The target is a RelA/SpoT domain-containing protein from Streptomyces. Its binding site is a largely helical surface where nonpolar residues such as F174, I201, L208, V239 and I246 lie alongside polar ones such as R204, E241 and Q242.

Target sequence: MSMSKSAIQKLGKRLEVPDGATDEALQLLEDLLIDYDELLSAARGVIDNLCDALEWPIGVTHRLKTTDTLIQKLRRAKEKGQSTNLARVQDIAGIRVSGGITLVEQDDLRDMIIDAFERQGHKCTAKDRREDPMVGYRAVHVVVALGDRYVEVQIRTTGQDLWANVFERIADIFGREIRYGKDPEVGGEAAKDVIASMEGISERLYGLEKMAYEGVGTHGGREATLEAQKPLLDALRSVLEQIETIKGGLPR

The starting design is a three-helix minibinder of 66 residues: MEKLIVQIYILIKEVLTNIAKAFGNKDMEEFFKDWKEDTFSEDMSLEEANKAFENFKKEFREKFLK

Co-folded model of the target and the binder:
Amino acid sequence: MSMSKSAIQKLGKRLEVPDGATDEALQLLEDLLIDYDELLSAARGVIDNLCDALEWPIGVTHRLKTTDTLIQKLRRAKEKGQSTNLARVQDIAGIRVSGGITLVEQDDLRDMIIDAFERQGHKCTAKDRREDPMVGYRAVHVVVALGDRYVEVQIRTTGQDLWANVFERIADIFGREIRYGKDPEVGGEAAKDVIASMEGISERLYGLEKMAYEGVGTHGGREATLEAQKPLLDALRSVLEQIETIKGGLPR
Amino acid sequence: MEKLIVQIYILIKEVLTNIAKAFGNKDMEEFFKDWKEDTFSEDMSLEEANKAFENFKKEFREKFLK
């Protein structure tokens, strides 16, 4: 790691203003992202080793934010009077672990991920967004501190992941700030009704997952509960197709 | 459990209706609103609701994807 926390914070302050993305500042940001890519690859390796040993029906993906996306994030925060310290941004490098798991298995996966990183000397913070979701988004996050940097691990059931993917597409339509409880930028009352209905879906889906969790307690009901959810999960997958068809009916 | 699933189907119909409304796509808005043969209700059994949703998907594809 070549840049200190102080240097990263100063870089973020340079980038958040309109004329701050000089060639020098962009090069420093690219150098920072190269460092993050190395950390992301190392963290991905820990997750892969763990998940390969489990043989659970889960998949692992990863993302690194682009320079443009980071700059846009910093500038949106500045425009709202909420200057963001780039050194404290936790979602520059992300790993997503998702699949056909129960809430109990989601808890177990959280704990195993934390243990794997803590055995390497890295502090972890768990954030459980299942009981108190942000606008219906439910997941378990583990933020891994790798020196002065972060990698965010998002753990999702298939239902949570499908819901999140649908809501992300809706946020692309109505304005990404709806993810934080802000009013939609376009679509008026219809967009507000979409958001409310999506929150209602999230609540009921989580309720189904909780019934399976409480009913299984020991054994027995897991397979039957997951099988009963399959038509609903298929319905959520079809919603993505239907959204694209509605959009495709517009000019262009 | 069955009631929650049926409620989710009802909410999915509402989501699609309002997205179509927000885009000004009147044909699709009316399709989602006035779908009489497969109108969802909380009184439906899970079997009835699953069948209704499959019919809904089939009719949507026939009307708008061909």
């Amino acid at each position: 790691m070549s840049m200190s926390k102080s240097a990263i914070q100063k870089l973020g302050k340079r980038l958040e203003v309109p004329d701050g993305a000089t060639d020098e500042a962009l090069q420093l940001l690219e150098d920072l992202l190269i460092d993050y890519d190395e950390l992301l690859s190392a963290a991905r390796g820990v997750i892969d080793n763990l998940c390969d040993a489990l043989e659970w029906p889960i998949g692992v993906t990863h993302r690194l934010k682009t320079t443009d996306t980071l700059i846009q994030k910093l500038r949106r925060a500045k425009e709202k009077g909420q200057s963001t310290n780039l050194a404290r941004v936790q979602d520059i490098a992300g790993i997503r672990v998702s699949g056909g798991i129960t809430l109990v298995e989601q808890d177990d996966l959280r704990d195993m991920i934390i243990d794997a990183f803590e055995r390497q000397g890295h502090k972890c913070t768990a954030k459980d967004r299942r009981e108190d979701p942000m606008v219906g988004y439910r997941a378990v996050h583990v933020v891994v501190a790798l020196g002065d940097r972060y990698v965010e691990v998002q753990i999702r059931t298939t239902g949570q992941d499908l819901w999140a993917n649908v809501f992300e597409r809706i946020a692309d339509i109505f304005g990404r700030e709806i993810r934080y409880g802000k009013d939609p930028e376009v679509g008026g009352e219809a967009a507000k009704d979409v958001i409310a209905s999506m929150e209602g879906i999230s609540e009921r889906l989580y309720g189904l997952e909780k019934m399976a969790y409480e009913g299984v307690g020991t054994h027995g009901g897991r397979e039957a509960t997951l099988e009963a959810q399959k038509p609903l999960l298929d319905a959520l997958r079809s919603v993505l197709e239907q959204i694209e068809t509605i959009k495709g009916g517009l000019p262009r | 459990m069955e009631k929650l699933i049926v409620q989710i189907y009802i909410l999915i119909k509402e989501v699609l209706t309002n997205i179509a409304k927000a885009f000004g796509n009147k044909d699709m808005e009316e399709f989602f609103k006035d779908w009489k043969e497969d109108t969802f209700s909380e009184d439906m059994s899970l079997e009835e609701a699953n069948k209704a949703f499959e019919n809904f998907k089939k009719e949507f594809r026939e009307k708008f994807l061909k």

Below, residues numbered up to 66 are the binder's, and higher numbers are the target's. All structures and binding effects here are computed, not measured. Each step mutates the baseline, the best design so far, and is compared with it.

## Step 1: positions 14 and 65

The mutations are E to Y at position 14, which hydrogen-bonds to S197, and L to M at position 65, which rests against T245. Together they are predicted to be harmless, and the baseline stays. Y14 loses the hydrogen bond and only grazes S197, while M65 reaches both E241 and T245. Either the bond matters little or the changes offset each other.

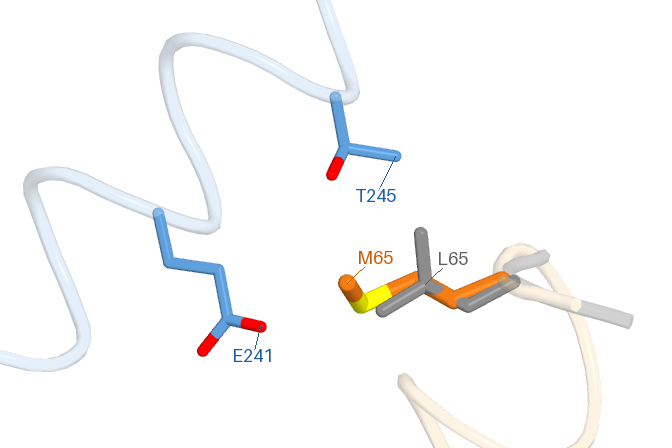
L to M at position 65 near E241 and T245, with the old side chain gray, the new one orange and target residues blue. Here and below, any dashes link polar atoms that lie close in one sampled model; some don't hold up in repeat predictions, and the text doesn't count them.

## Step 2: positions 8 and 19

Two isoleucines in the first helix change: I to V at position 8, which touches I201, R204, L205 and L232, and I to M at position 19, which touches I170, F174, V194, I243 and I246. The variant is predicted to bind about as well and is not kept. V8 loses L205, and M19 loses I170 and I246. New contacts may compensate: N18 meets D193, and N25 hydrogen-bonds to the I246 backbone.

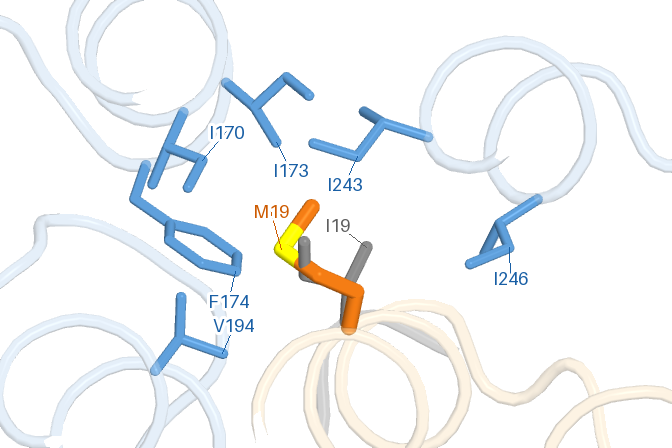
I to M at position 19, with I170, F174, V194, I243 and I246.

## Step 3: position 65

L to M at position 65 now comes alone, replacing the loop leucine beside T245. Predicted binding is essentially unchanged, as is the baseline. M65 leans on E241 instead, apparently an even trade.

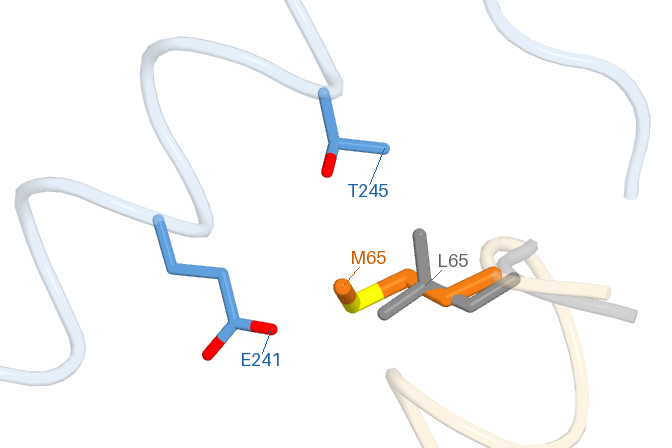
L to M at position 65, beside E241 and T245.

## Step 4: position 19

The mutation is I to L at position 19, in the nonpolar patch around F174 and V194. It is predicted to be harmless but is not adopted. Like methionine, leucine holds F174, V194 and I243 while losing I170 and I246, suggesting that this patch accepts several hydrophobic shapes.

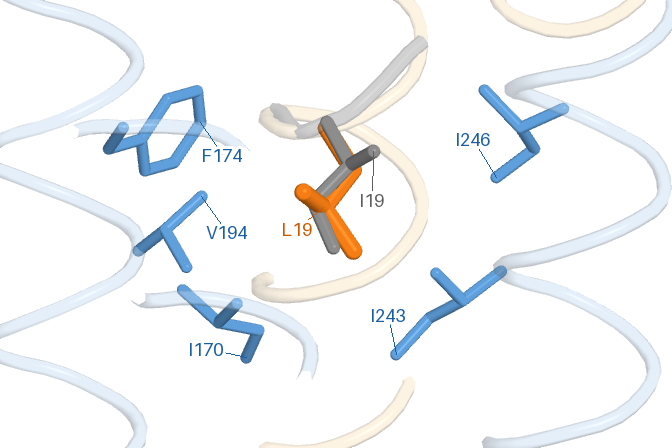
I to L at position 19, among I170, F174, V194, I243 and I246.

## Step 5: positions 23 and 25

F to L at position 23 replaces a ring touching I173, I246, K247 and L250. N to Q at position 25 lengthens a loop residue that only brushes I246 and G249. This design is predicted to bind better and becomes the baseline. L23 retains I173 and I246, while Q25 lies against I246 and hydrogen-bonds to its backbone. A smaller side chain beside a longer amide may fit this end of the site more comfortably, but neither mutation can be credited alone.

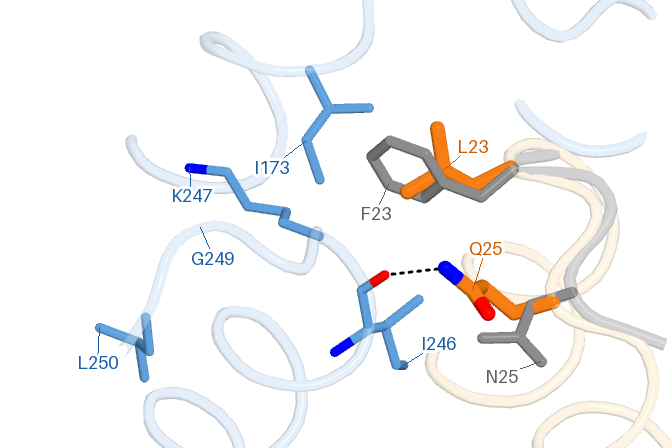
F to L at position 23 and N to Q at position 25, near I173, I246, K247, G249 and L250.

## Step 6: positions 1 and 60

This step combines M to L at position 1, which touches L208 and M211, with F to R at position 60, which lies against Q242 and T245. The result is expected to be a much weaker binder and is discarded. L1 loses M211, and R60 hydrogen-bonds to Q242 but leaves T245. Elsewhere, a few contacts form, but I8 loses I201, A20 loses I246 and Q25 loses its backbone bond. The binder seems to shift, perhaps to accommodate the new charge, though either mutation could be responsible.

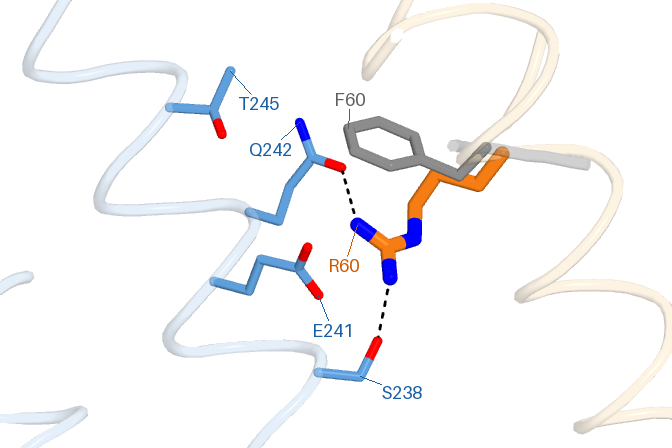
F to R at position 60, with S238, E241, Q242 and T245.

## Step 7: positions 8 and 12

The mutations are I to W at position 8, nestled among I201, R204, L205 and L232, and I to V at position 12, which touches V239. The pair is predicted to be very harmful, so the baseline holds. W8 trades I201 and L205 for L208, while V12 keeps V239 and adds A235. Nearby, L4 loses R204 and L208, and I5 loses L208. The bulky tryptophan plausibly pries the start of the helix away, although V12 may contribute.

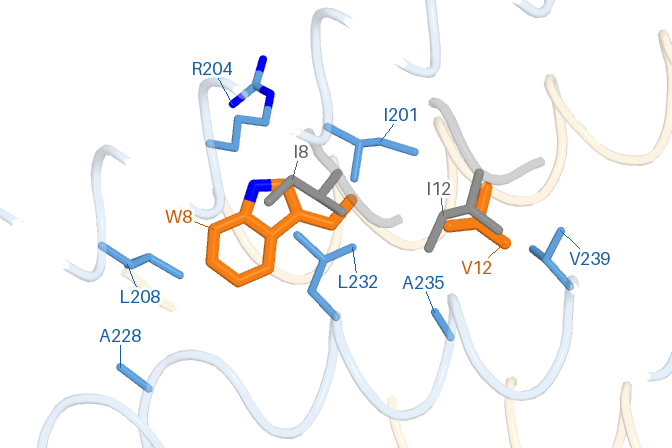
I to W at position 8 and I to V at position 12, with I201, R204, L208, L232, A235 and V239.

## Step 8: position 65

L to M at position 65, next to T245, is tried on the current baseline. The variant is expected to be neither stronger nor weaker and is set aside. M65 touches E241 and T245, so the two flexible, nonpolar side chains seem interchangeable here.

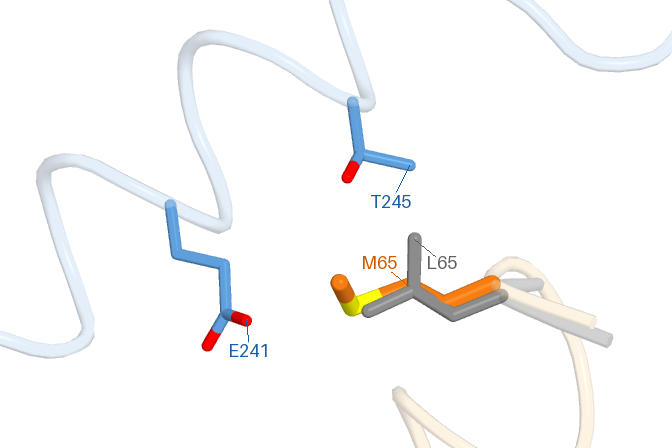
L to M at position 65, alongside E241 and T245.

## Step 9: positions 22 and 61

A to E at position 22 alters a contact with F174, and R to I at position 61 replaces the salt-bridge partner of E241. The design is predicted to bind far worse and is dropped. No reliable binding arrangement emerges, so its contacts are unknown. Isoleucine cannot form the salt bridge, and glutamate would bring a charge beside a nonpolar ring; either could explain the loss.

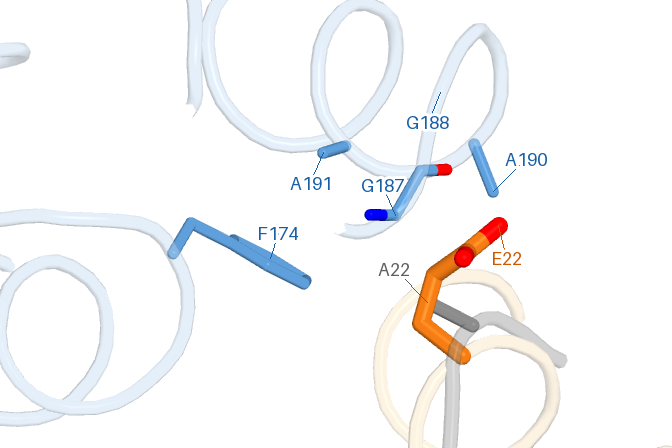
A to E at position 22, overlaid on the baseline's pose near F174, G187 and A190.

## Step 10: position 13

The mutation is K to L at position 13, a first-helix residue with no consistent target contact. It is predicted to be helpful and joins the baseline. L13 makes no lasting contact either, though its neighbor I12 now reaches L236. Leucine may steady the helix or its packing within the binder, but the contacts alone do not explain the gain.

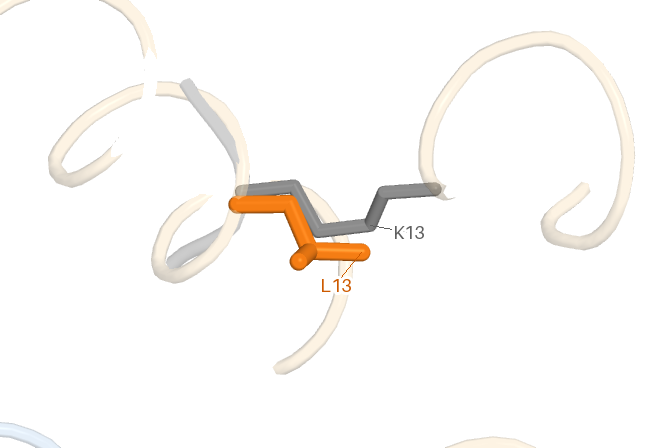
K to L at position 13, with no target residue close enough to draw.

## Step 11: positions 25 and 39

Q to N at position 25 shortens a residue that now hydrogen-bonds to the backbones of I246 and G249. T to G at position 39 changes a second-helix residue without steady target contact. Predicted binding stays about level, and neither is kept. N25 retains only the bond to I246, which suggests that glutamine's extra reach is not essential.

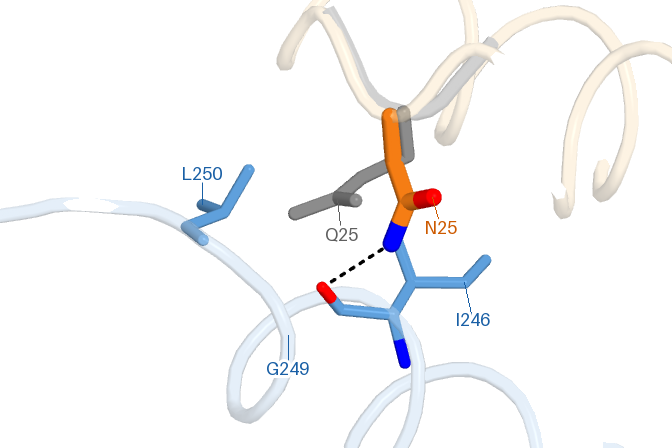
Q to N at position 25, near I246, G249 and L250.

## Step 12: position 53

F to I at position 53 replaces a third-helix ring resting on A235. The mutation is predicted to be harmless, and the baseline remains. I53 hardly reaches A235, but I12 now does, and Y9 hydrogen-bonds to the L232 backbone. These adjustments may make up for the missing ring.

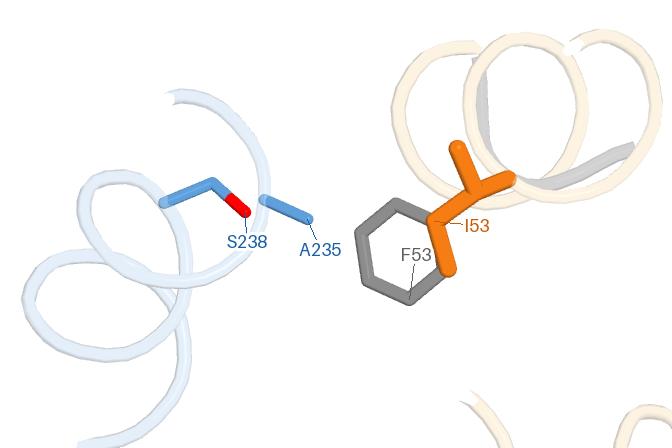
F to I at position 53, beside A235 and S238.

## Step 13: positions 23 and 60

The mutations are L to I at position 23, which now touches I173, I246 and L250, and F to Q at position 60, against Q242 and T245. The variant is expected to be a comparable binder and is not carried forward. I23 keeps only I173, and Q60 skims its former partners. The ring at 60 thus seems dispensable, so step 6 more likely reflects the arginine itself or the mutation at position 1.

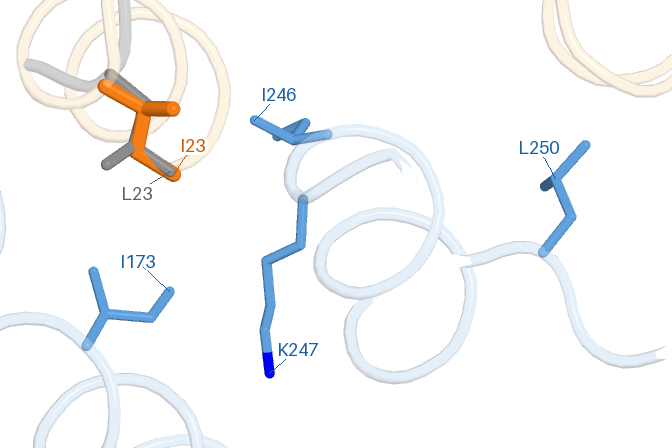
L to I at position 23, with I173, I246, K247 and L250.

## Step 14: positions 5 and 11

I to L at position 5 changes a contact with L208 and L232, while L to K at position 11 changes one with S197, G200, I201 and R204. The design is predicted to bind similarly, leaving the baseline in place. L5 keeps both partners. K11 loses S197 and brings its positive charge near R204, but its long carbon chain preserves the other contacts, which may explain the tolerance.

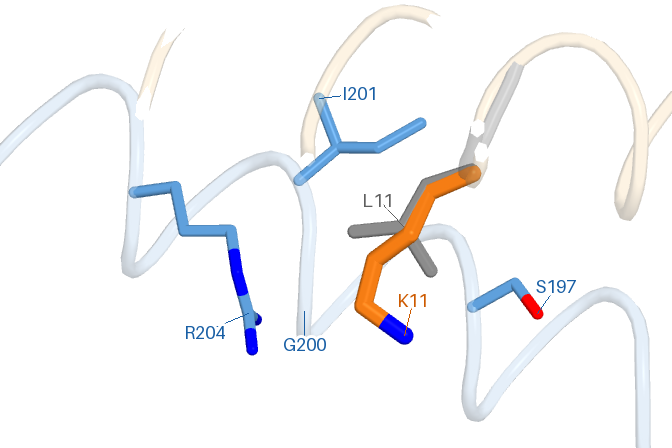
L to K at position 11, near S197, G200, I201 and R204.

## Step 15: positions 12 and 20

This step pairs I to Q at position 12, which touches L236 and V239, with A to L at position 20, which sits against I246. The combination is predicted to be severely harmful and is rejected. The complex cannot be modelled with confidence. Glutamine may be too polar for that hydrophobic patch, or leucine too large for the alanine's space.

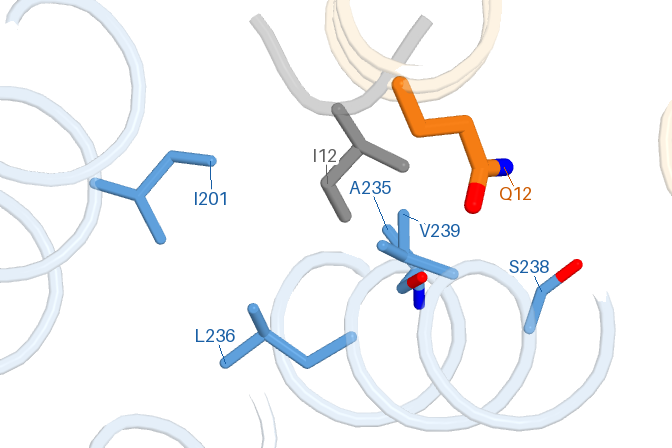
I to Q at position 12, among I201, A235, L236, S238 and V239.

## Step 16: position 22

A to Q at position 22 enlarges the residue facing F174. The mutation is predicted to be neutral and is not retained. Q22 still touches F174, while I19 loses F174 and V194, and new contacts form, including N18 with V194. Since a side chain of glutamate's size fits, step 9 more likely reflects the charge or the mutation at position 61.

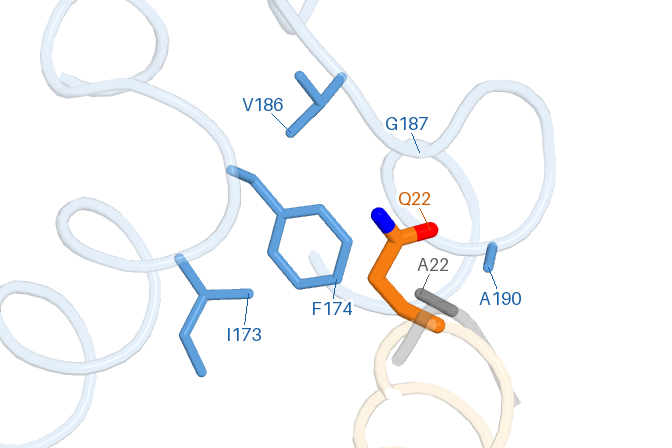
A to Q at position 22, with I173, F174, V186, G187 and A190.

## What the predictions favor

The best design comes from step 10 and carries K to L at position 13, F to L at position 23 and N to Q at position 25. It is predicted to bind far better than the starting design, with a confidently modelled interface.

Final sequence: MEKLIVQIYILILEVLTNIAKALGQKDMEEFFKDWKEDTFSEDMSLEEANKAFENFKKEFREKFLK

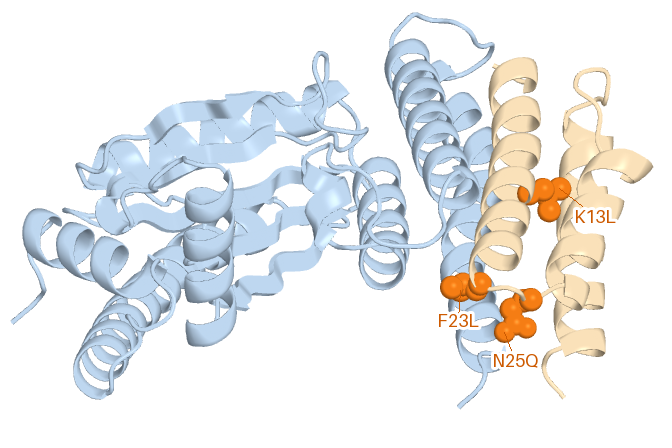
The final complex, with the target pale blue, the binder pale orange and the mutated side chains as orange spheres.

The predictions favor a first helix that presents a stripe of medium-sized aliphatic side chains to this target: L4 and I5 against L208, I8 against I201 and L205, I12 against L236 and V239, I19 against F174 and V194, and L23 against I173 and I246. They also favor leucine at position 13, outside the direct interface. Polar contacts complete the fit, with an amide at position 25 bonding to the I246 backbone and R61 pairing with E241. Positions 19, 22, 53 and 65 each tolerate a substitution without a predicted gain.

The largest predicted losses all come from paired mutations, so the warnings are tentative. Avoid great bulk at position 8, a smaller or polar residue at 12, and enlarging A20. Be equally wary of shortening M1, adding charge at 22 or 60, or giving up the salt bridge at 61.